Biochemist: The target is a GIY-YIG nuclease superfamily protein from Candidatus Brocadiaceae, possibly just one domain, and the binder is a nanobody, numbered sequentially along its chain.

Target: MDGVEKNHNYFYQKYSGNRLPQRIFYQNIVGSGTAMFADALFLRVICAYVRRLKMKNWFLYMIRCKHGRLYTGVTTDVERRFVEHTRNNKKGAKCLRGKAPLTLVMKKKIGSKSMALKIESRVKRLSKIKKEMLVDGKIEMKEL

Starting binder: EVQLVESGGGLVQAGGSLRLSCVASGITIGNDSLAWYRQPPGNERDWVATIYKSNTYYADSVKGRFTVSRDNAKNTLYLQMNSLEPEDTATYYCWDSKAMIWGQGTLVTVSS

Co-folded model of the target and the binder:
């Protein structure tokens, strides 16, 4: 076995299950005459992971409605979503219909969808006073 | 007392331009979210544009023709309206989300 390429089973354990599939490494390694199976799968896994991290960012935003009430939402595109809300049609949130004037009063980049949904849930449960403090910048999203 | 006063409306021919001003007094507009709405004759107020910090948002019907801006030194919100069409005829109102007040409006009439 000395001088023979590293076996691909070593990398199976490192990237199996919820981690990453190992079989892609095999095809690239075998093709070169040197078995570098783990490198190819590792690269595909890293590329997929990097692409997922560079997927569209999610934002938390808040809209002030008629009579001062605050609406909280999350989206990947605040401009599109805000414009949808102002059209007073089925694309906007049902609870915002007839609530003009609508104005965007807070927009914060969160990142992942899962984190945005967690933060949205926490913000929706805040008192009106605390929501107003978020809008005014007197407390930060991190402090929630 | 907080007050918003619009000016700059008038009669203009289709294809023309107007610049509306909304001067605030009794409040500093600073980073407030500010908006322009318009009310065509016999209709409800429709959203036109919003400015929030450095971001601007426009209704589809005015995008590319209208530009909202503010000058914090003059405590003034602006709406530059270009390539005006008869369908732009309306009373234009500014709105301050923090004070939750309207201005009195300025009439824009676009003739064909």

How does it sit?

Structural biologist: All structures and outcomes here come from computation, not experiment. The binder's Ser33 and Tyr52 lie along the target strand from Thr103 to Lys107. Its Trp47, Thr50 and Tyr57 cover the target helix around Phe82, flanked by salt bridges from binder Asp60 and Lys63 to target Arg87 and Glu79. Binder Tyr37, Trp95 and Trp102 surround the target's loop residue Pro101. Each trial changes the template, meaning the best design so far.

Biochemist: What do Ser33Ile, Tyr52Leu and Trp95Gln do together?

Structural biologist: Ser33, in CDR1, touches target Thr103 and Val105 and hydrogen-bonds to the Leu104 backbone. Tyr52, in CDR2, covers target Leu104 to Met106 and bonds to the Lys107 backbone. Trp95, in CDR3, rests on target Pro101. The predicted effect is strongly negative. No reliable pose emerges; losing two rings and two hydrogen bonds may be too much.

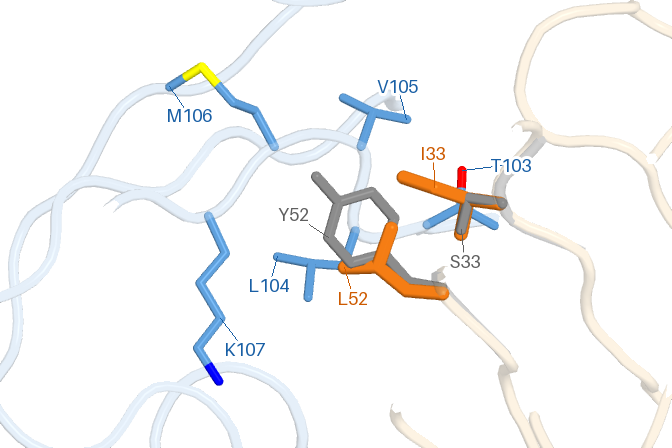
Tyr52Leu and Ser33Ile on the template's pose beside target Thr103 to Lys107, with old side chains gray, new ones orange and target residues blue. These views use one predicted model apiece and draw its polar contacts as dashes; some don't hold up in repeat predictions, and the text doesn't count them.

Biochemist: And Ser33Ala alone?

Structural biologist: That removes the hydroxyl beside the target's Leu104 backbone, and it is predicted to impair binding. Alanine only grazes target Thr103 and Val105, and the binder shifts, gaining a salt bridge to target Arg87 but loosening around Pro101, Phe82 and Thr86. Serine's hydrogen bond probably helps position it.

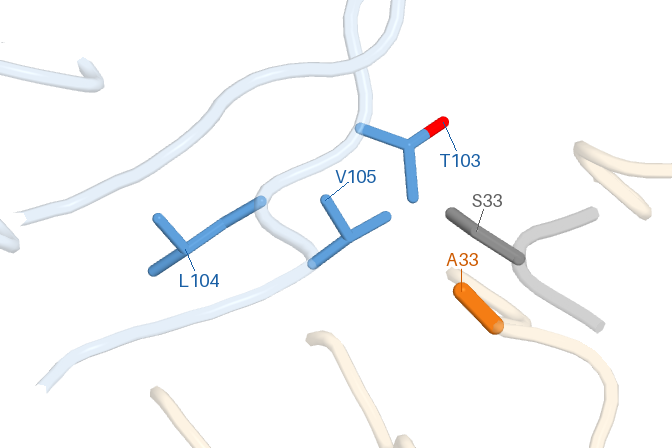
Ser33Ala beside target Thr103, Leu104 and Val105.

Biochemist: What about Ser33Tyr with Trp95Val?

Structural biologist: These replace the small residue against the target strand and the ring on target Pro101. The pair comes out far behind in the prediction, with no dependable pose. Tyrosine may crowd the strand, or valine may leave the proline uncovered.

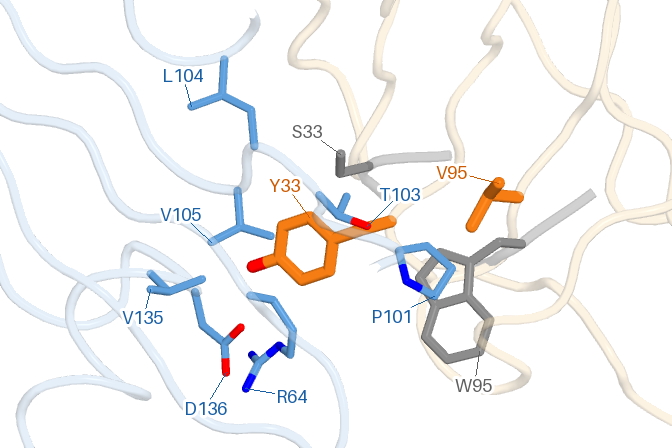
Ser33Tyr and Trp95Val with target residues including Pro101, Thr103 and Val105.

Biochemist: How does Tyr52Ala fare?

Structural biologist: It takes away the ring spanning target Leu104 to Met106, and the predicted effect is negative. Alanine reaches only target Val105. The binder moves, its Tyr57 picking up target Lys107 while its Ser33 loses the bond to Leu104. This stretch of strand seems to need a broad side chain.

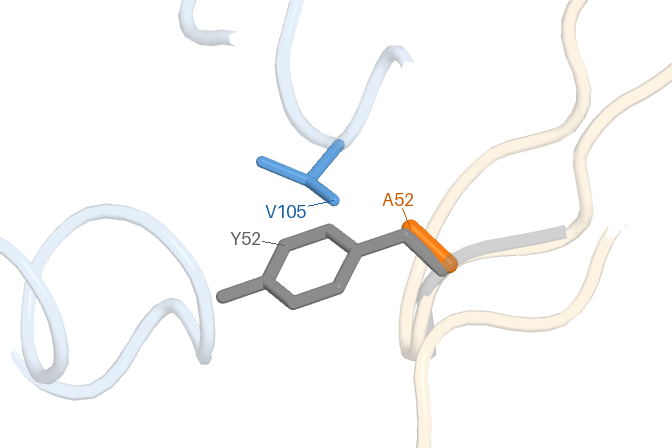
Tyr52Ala beside target Val105, with the template laid onto the new pose.

Biochemist: Tyr58Leu with Met100Phe?

Structural biologist: Tyr58, in CDR2, brushes target Val83, while Met100, in CDR3, lies against the target's His67 and Gly68. Together they are predicted to impair binding severely. With no trustworthy pose, contacts cannot say which is responsible.

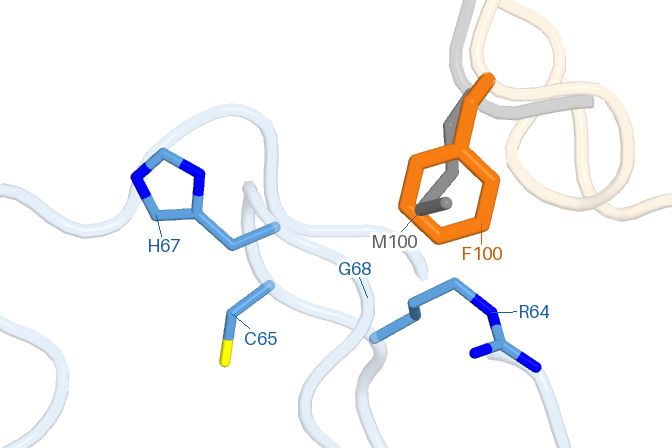
Met100Phe near target Arg64, Cys65, His67 and Gly68.

Biochemist: What happens with Asp32Glu, Tyr52Trp and Tyr57Met?

Structural biologist: Asp32, in CDR1, has no stable contact, Tyr52 covers the target strand, and Tyr57, in CDR2, touches target Glu79, Phe82 and Leu104. The predicted effect is positive, so this becomes the template. Tryptophan extends the packing to target Lys107, methionine keeps tyrosine's partners, and Glu32 stays free. Binder Asn55 gains a hydrogen bond to target Lys107, although the salt bridge to Glu79 goes. Wider strand coverage and flexible hydrophobic packing may help, but the credit cannot be divided.

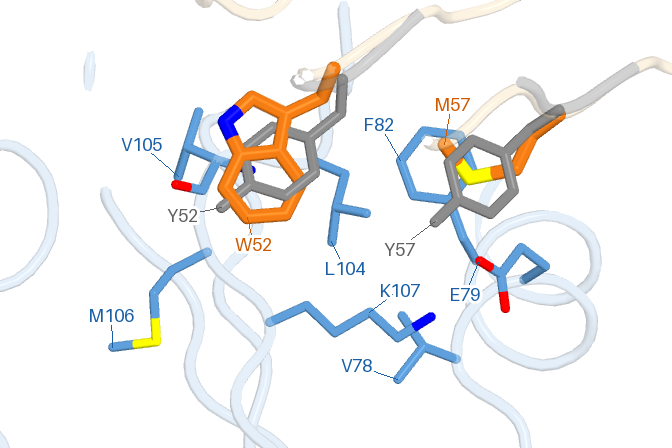
Tyr52Trp and Tyr57Met against target Glu79, Phe82 and Leu104 to Lys107.

Biochemist: And Ser33Gly on that template?

Structural biologist: Serine now touches target Thr103 and still bonds to the Leu104 backbone. Glycine comes out ahead in the prediction and is carried forward. It makes only faint contact with target Thr103 to Val105, so contacts don't explain the gain. Perhaps space is tight: serine pays for its bulk with a hydrogen bond, alanine cannot, and glycine lets the backbones approach.

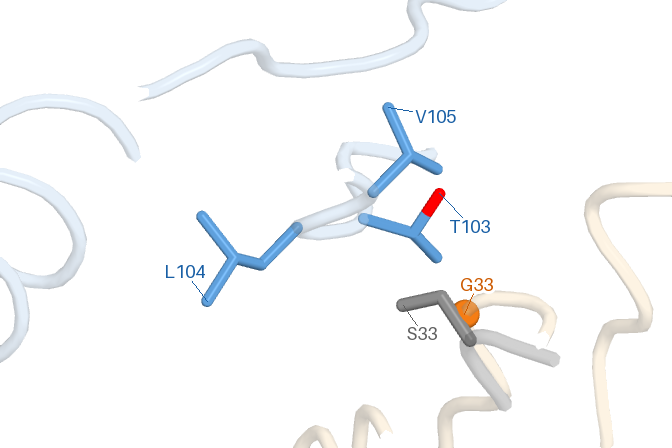
Ser33Gly beside target Thr103, Leu104 and Val105.

Biochemist: What of Tyr58Phe with Ser97Tyr?

Structural biologist: Tyr58 skims target Val83, and Ser97, in CDR3, sits against target Thr103. The predicted effect is strongly negative, and no convincing pose forms. A ring may not fit where serine sits, though this pairing doesn't isolate it.

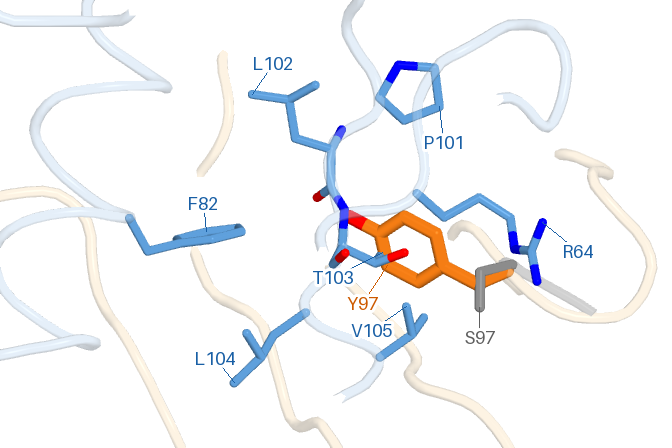
Ser97Tyr on the template's pose, near target Arg64 and Pro101 to Val105.

Biochemist: Asn55Pro, Thr56Ile and Ser97Thr?

Structural biologist: In CDR2, Asn55 hydrogen-bonds to target Lys107 and Thr56 grazes Glu79; Ser97 touches target Thr103. This variant falls far behind in the prediction. Thr97 packs against target Arg64 and Thr103 and bonds to the latter, but Pro55 loses the lysine bond and Ile56 finds no lasting partner. Binder Trp52 switches its bond from the target's Val105 backbone to Leu104, so proline may be distorting CDR2.

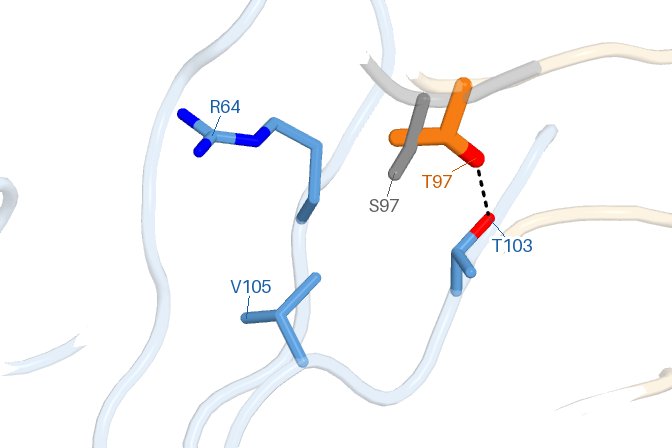
Ser97Thr beside target Arg64, Thr103 and Val105.

Biochemist: How about Leu34Ile, Tyr58Phe and Ser97Thr?

Structural biologist: Leu34, in CDR1, lightly touches target Thr103, Tyr58 brushes Val83, and Ser97 rests on Thr103. The combination is predicted to impair binding greatly. Ile34 loses contact, Phe58 still skims target Val83, and Thr97 behaves as before. Binder Glu32 bridges to target Arg64 but nears the like-charged Asp136, while binder Thr50 leaves target Phe82 and Asn55 releases Lys107. Those losses may outweigh the gains.

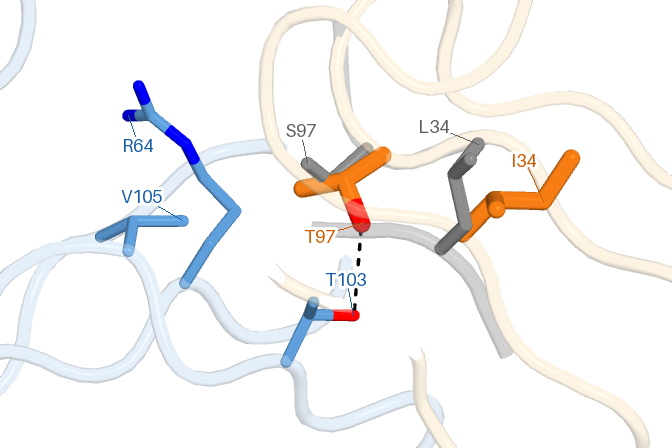
Ser97Thr and Leu34Ile near target Arg64, Thr103 and Val105.

Biochemist: What does Ser97Thr do by itself?

Structural biologist: It adds a methyl group where serine meets target Thr103, and the predicted effect is negative. Threonine again adds packing on target Arg64 and a hydrogen bond to Thr103, so the contacts offer no explanation. Branching may be awkward here. The larger drops in the two preceding trials probably involve their other substitutions too.

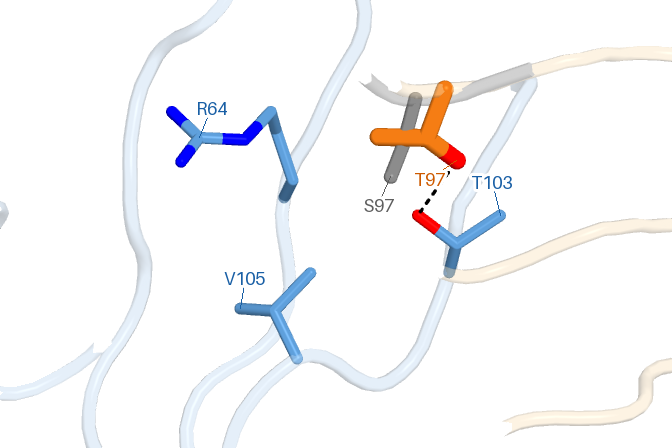
Ser97Thr alone, with target Arg64, Thr103 and Val105.

Biochemist: Gly33Glu with Thr50Ser?

Structural biologist: Gly33 lies lightly along the target strand, and Thr50, in CDR2, presses on target Phe82. They come out far behind in the prediction, without a credible pose. A long, charged side chain may not fit against the strand, and serine offers the phenylalanine less surface.

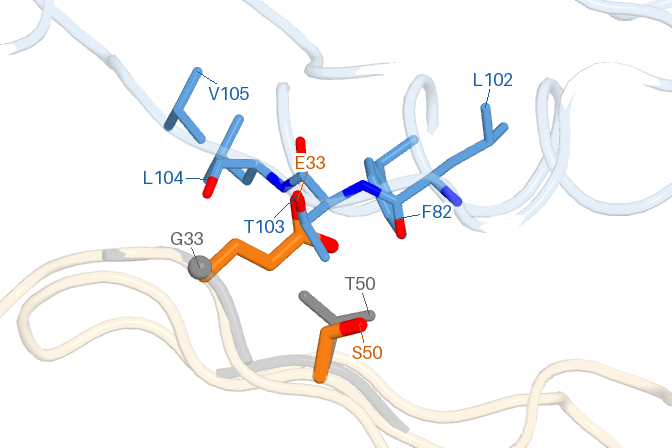
Thr50Ser and Gly33Glu on the template's pose, near target Phe82 and Leu102 to Val105.

Biochemist: And Leu34Glu, Trp52Ile and Tyr58Ala?

Structural biologist: Leu34 and Tyr58 graze target Thr103 and Val83 respectively, while Trp52 covers target Leu104 to Lys107 and bonds to the Val105 backbone. The predicted effect is heavily negative. Isoleucine retains target Leu104 to Met106 only, Glu34 has no stable partner, and Ala58 brushes target Glu79. Binder Glu32 reaches target Arg64, but binder Thr50, Asn55 and Asp60 lose their holds on target Phe82, Lys107 and Arg87. Removing two rings may unsettle CDR2.

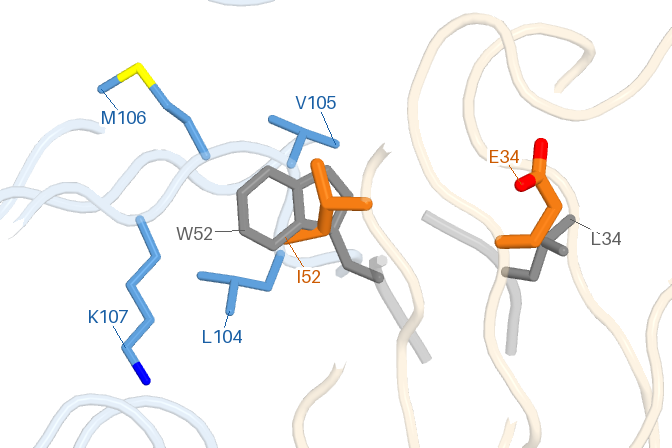
Trp52Ile and Leu34Glu near target Leu104 to Lys107.

Biochemist: What about Gly33Pro and Asn55Lys?

Structural biologist: Gly33 adjoins the target strand, and Asn55 bonds to target Lys107. The pair is predicted to impair binding sharply, leaving no reliable pose. Proline has no backbone NH to offer the strand, and the new lysine could repel the target's.

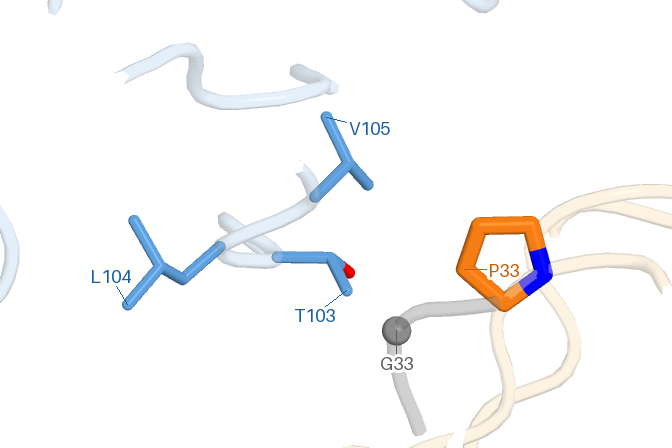
Gly33Pro beside target Thr103, Leu104 and Val105.

Biochemist: Leu34Glu with Trp52Phe?

Structural biologist: Leu34 brushes target Thr103, and Trp52 spans Leu104 to Lys107. This pair is predicted to improve binding and becomes the template. Phenylalanine covers target Leu104 to Met106 without a hydrogen bond, and Glu34 only skims Thr103. Binder Glu32 gains a salt bridge to target Arg64 and packing on Val105, despite approaching Glu132. That bridge also appears in variants that fall behind, so it may pay only when the other contacts survive, as they do here. Neither substitution is tested alone.

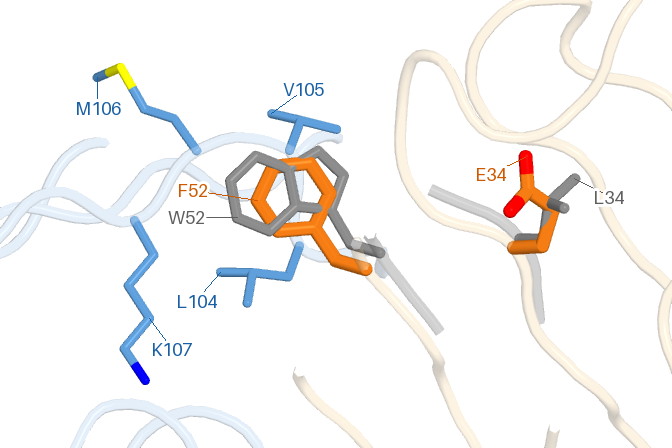
Trp52Phe and Leu34Glu near target Leu104 to Lys107.

Biochemist: How do Ala35Leu and Met57Arg fare?

Structural biologist: Ala35, in CDR1, just reaches target Thr103, and Met57 lies against target Glu79, Phe82 and Leu104. They come out far behind in the prediction, with no dependable pose. Arginine might pair with the glutamate, but would put charge on a largely hydrophobic patch, and leucine may be too bulky.

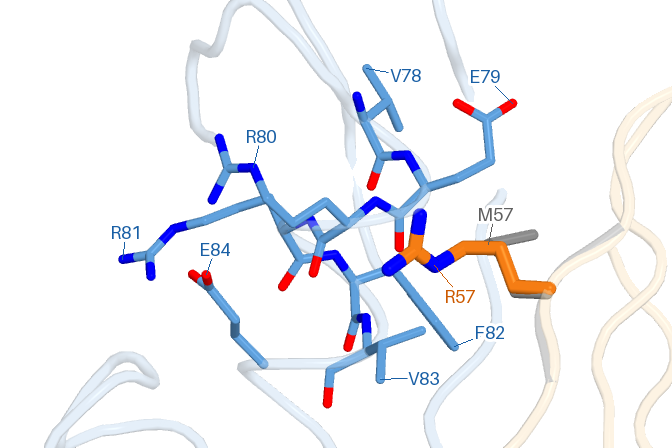
Met57Arg on the template's pose, beside target Val78 to Glu84.

Biochemist: And Thr50Ser, Thr56Asn and Ser97Thr?

Structural biologist: Thr50 packs against target Phe82, Thr56 grazes Glu79, and Ser97 now hydrogen-bonds to target Arg64 and Thr103. The predicted effect is negative. Ser50 keeps only faint contact with target Phe82 and Leu102, Asn56 still grazes Glu79, and Thr97 touches Arg64 without bonding to it. Binder Gly33 also loses a backbone hydrogen bond that the template makes with target Leu104. Looser packing and lost bonds could both contribute.

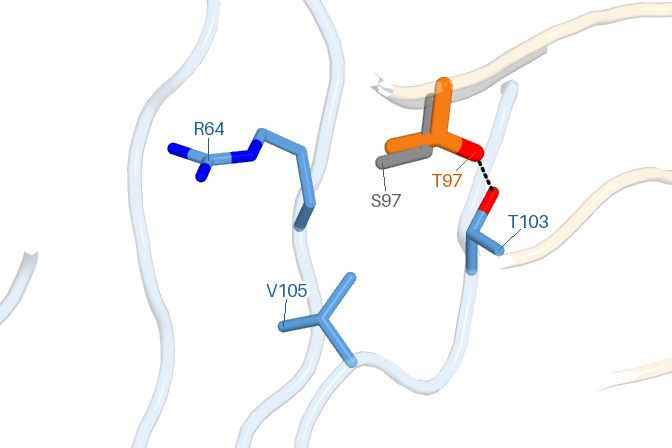
Ser97Thr next to target Arg64, Thr103 and Val105.

Biochemist: Which design is best overall?

Structural biologist: The one carrying Asp32Glu, Ser33Gly, Leu34Glu, Tyr52Phe and Tyr57Met. It comes out far ahead of the start in the prediction, with a confidently modelled interface.

Final binder: EVQLVESGGGLVQAGGSLRLSCVASGITIGNEGEAWYRQPPGNERDWVATIFKSNTMYADSVKGRFTVSRDNAKNTLYLQMNSLEPEDTATYYCWDSKAMIWGQGTLVTVSS

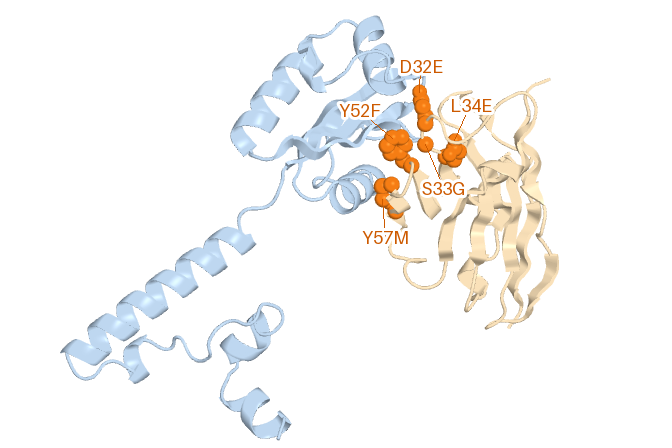
The whole final complex, with the target pale blue, the binder pale orange and side chains that differ from the start as orange spheres.

Biochemist: So what does this target want?

Structural biologist: Along the target strand, the predictions favor glycine at binder position 33, bonding backbone to backbone with Leu104, an aromatic ring at 52 over Leu104 to Met106, and a small serine at 97 beside Thr103 and Arg64. Around target Phe82, the favored design uses Trp47, Thr50 and a flexible hydrophobic Met57. Its Tyr37, Trp95 and Trp102 enclose target Pro101, and its Met100 covers His67 and Gly68. At the edges, binder Glu32, Asn55, Asp60 and Lys98 pair with target Arg64, Lys107, Arg87 and Asp136 respectively.

The predictions argue against alanine at binder position 33 or 52 and threonine at 97. Bulk at 33, aliphatic residues at 52, positive charge at 55 or 57, and replacing Tyr58 or Trp95 also look unfavorable, though that evidence comes only from combined substitutions.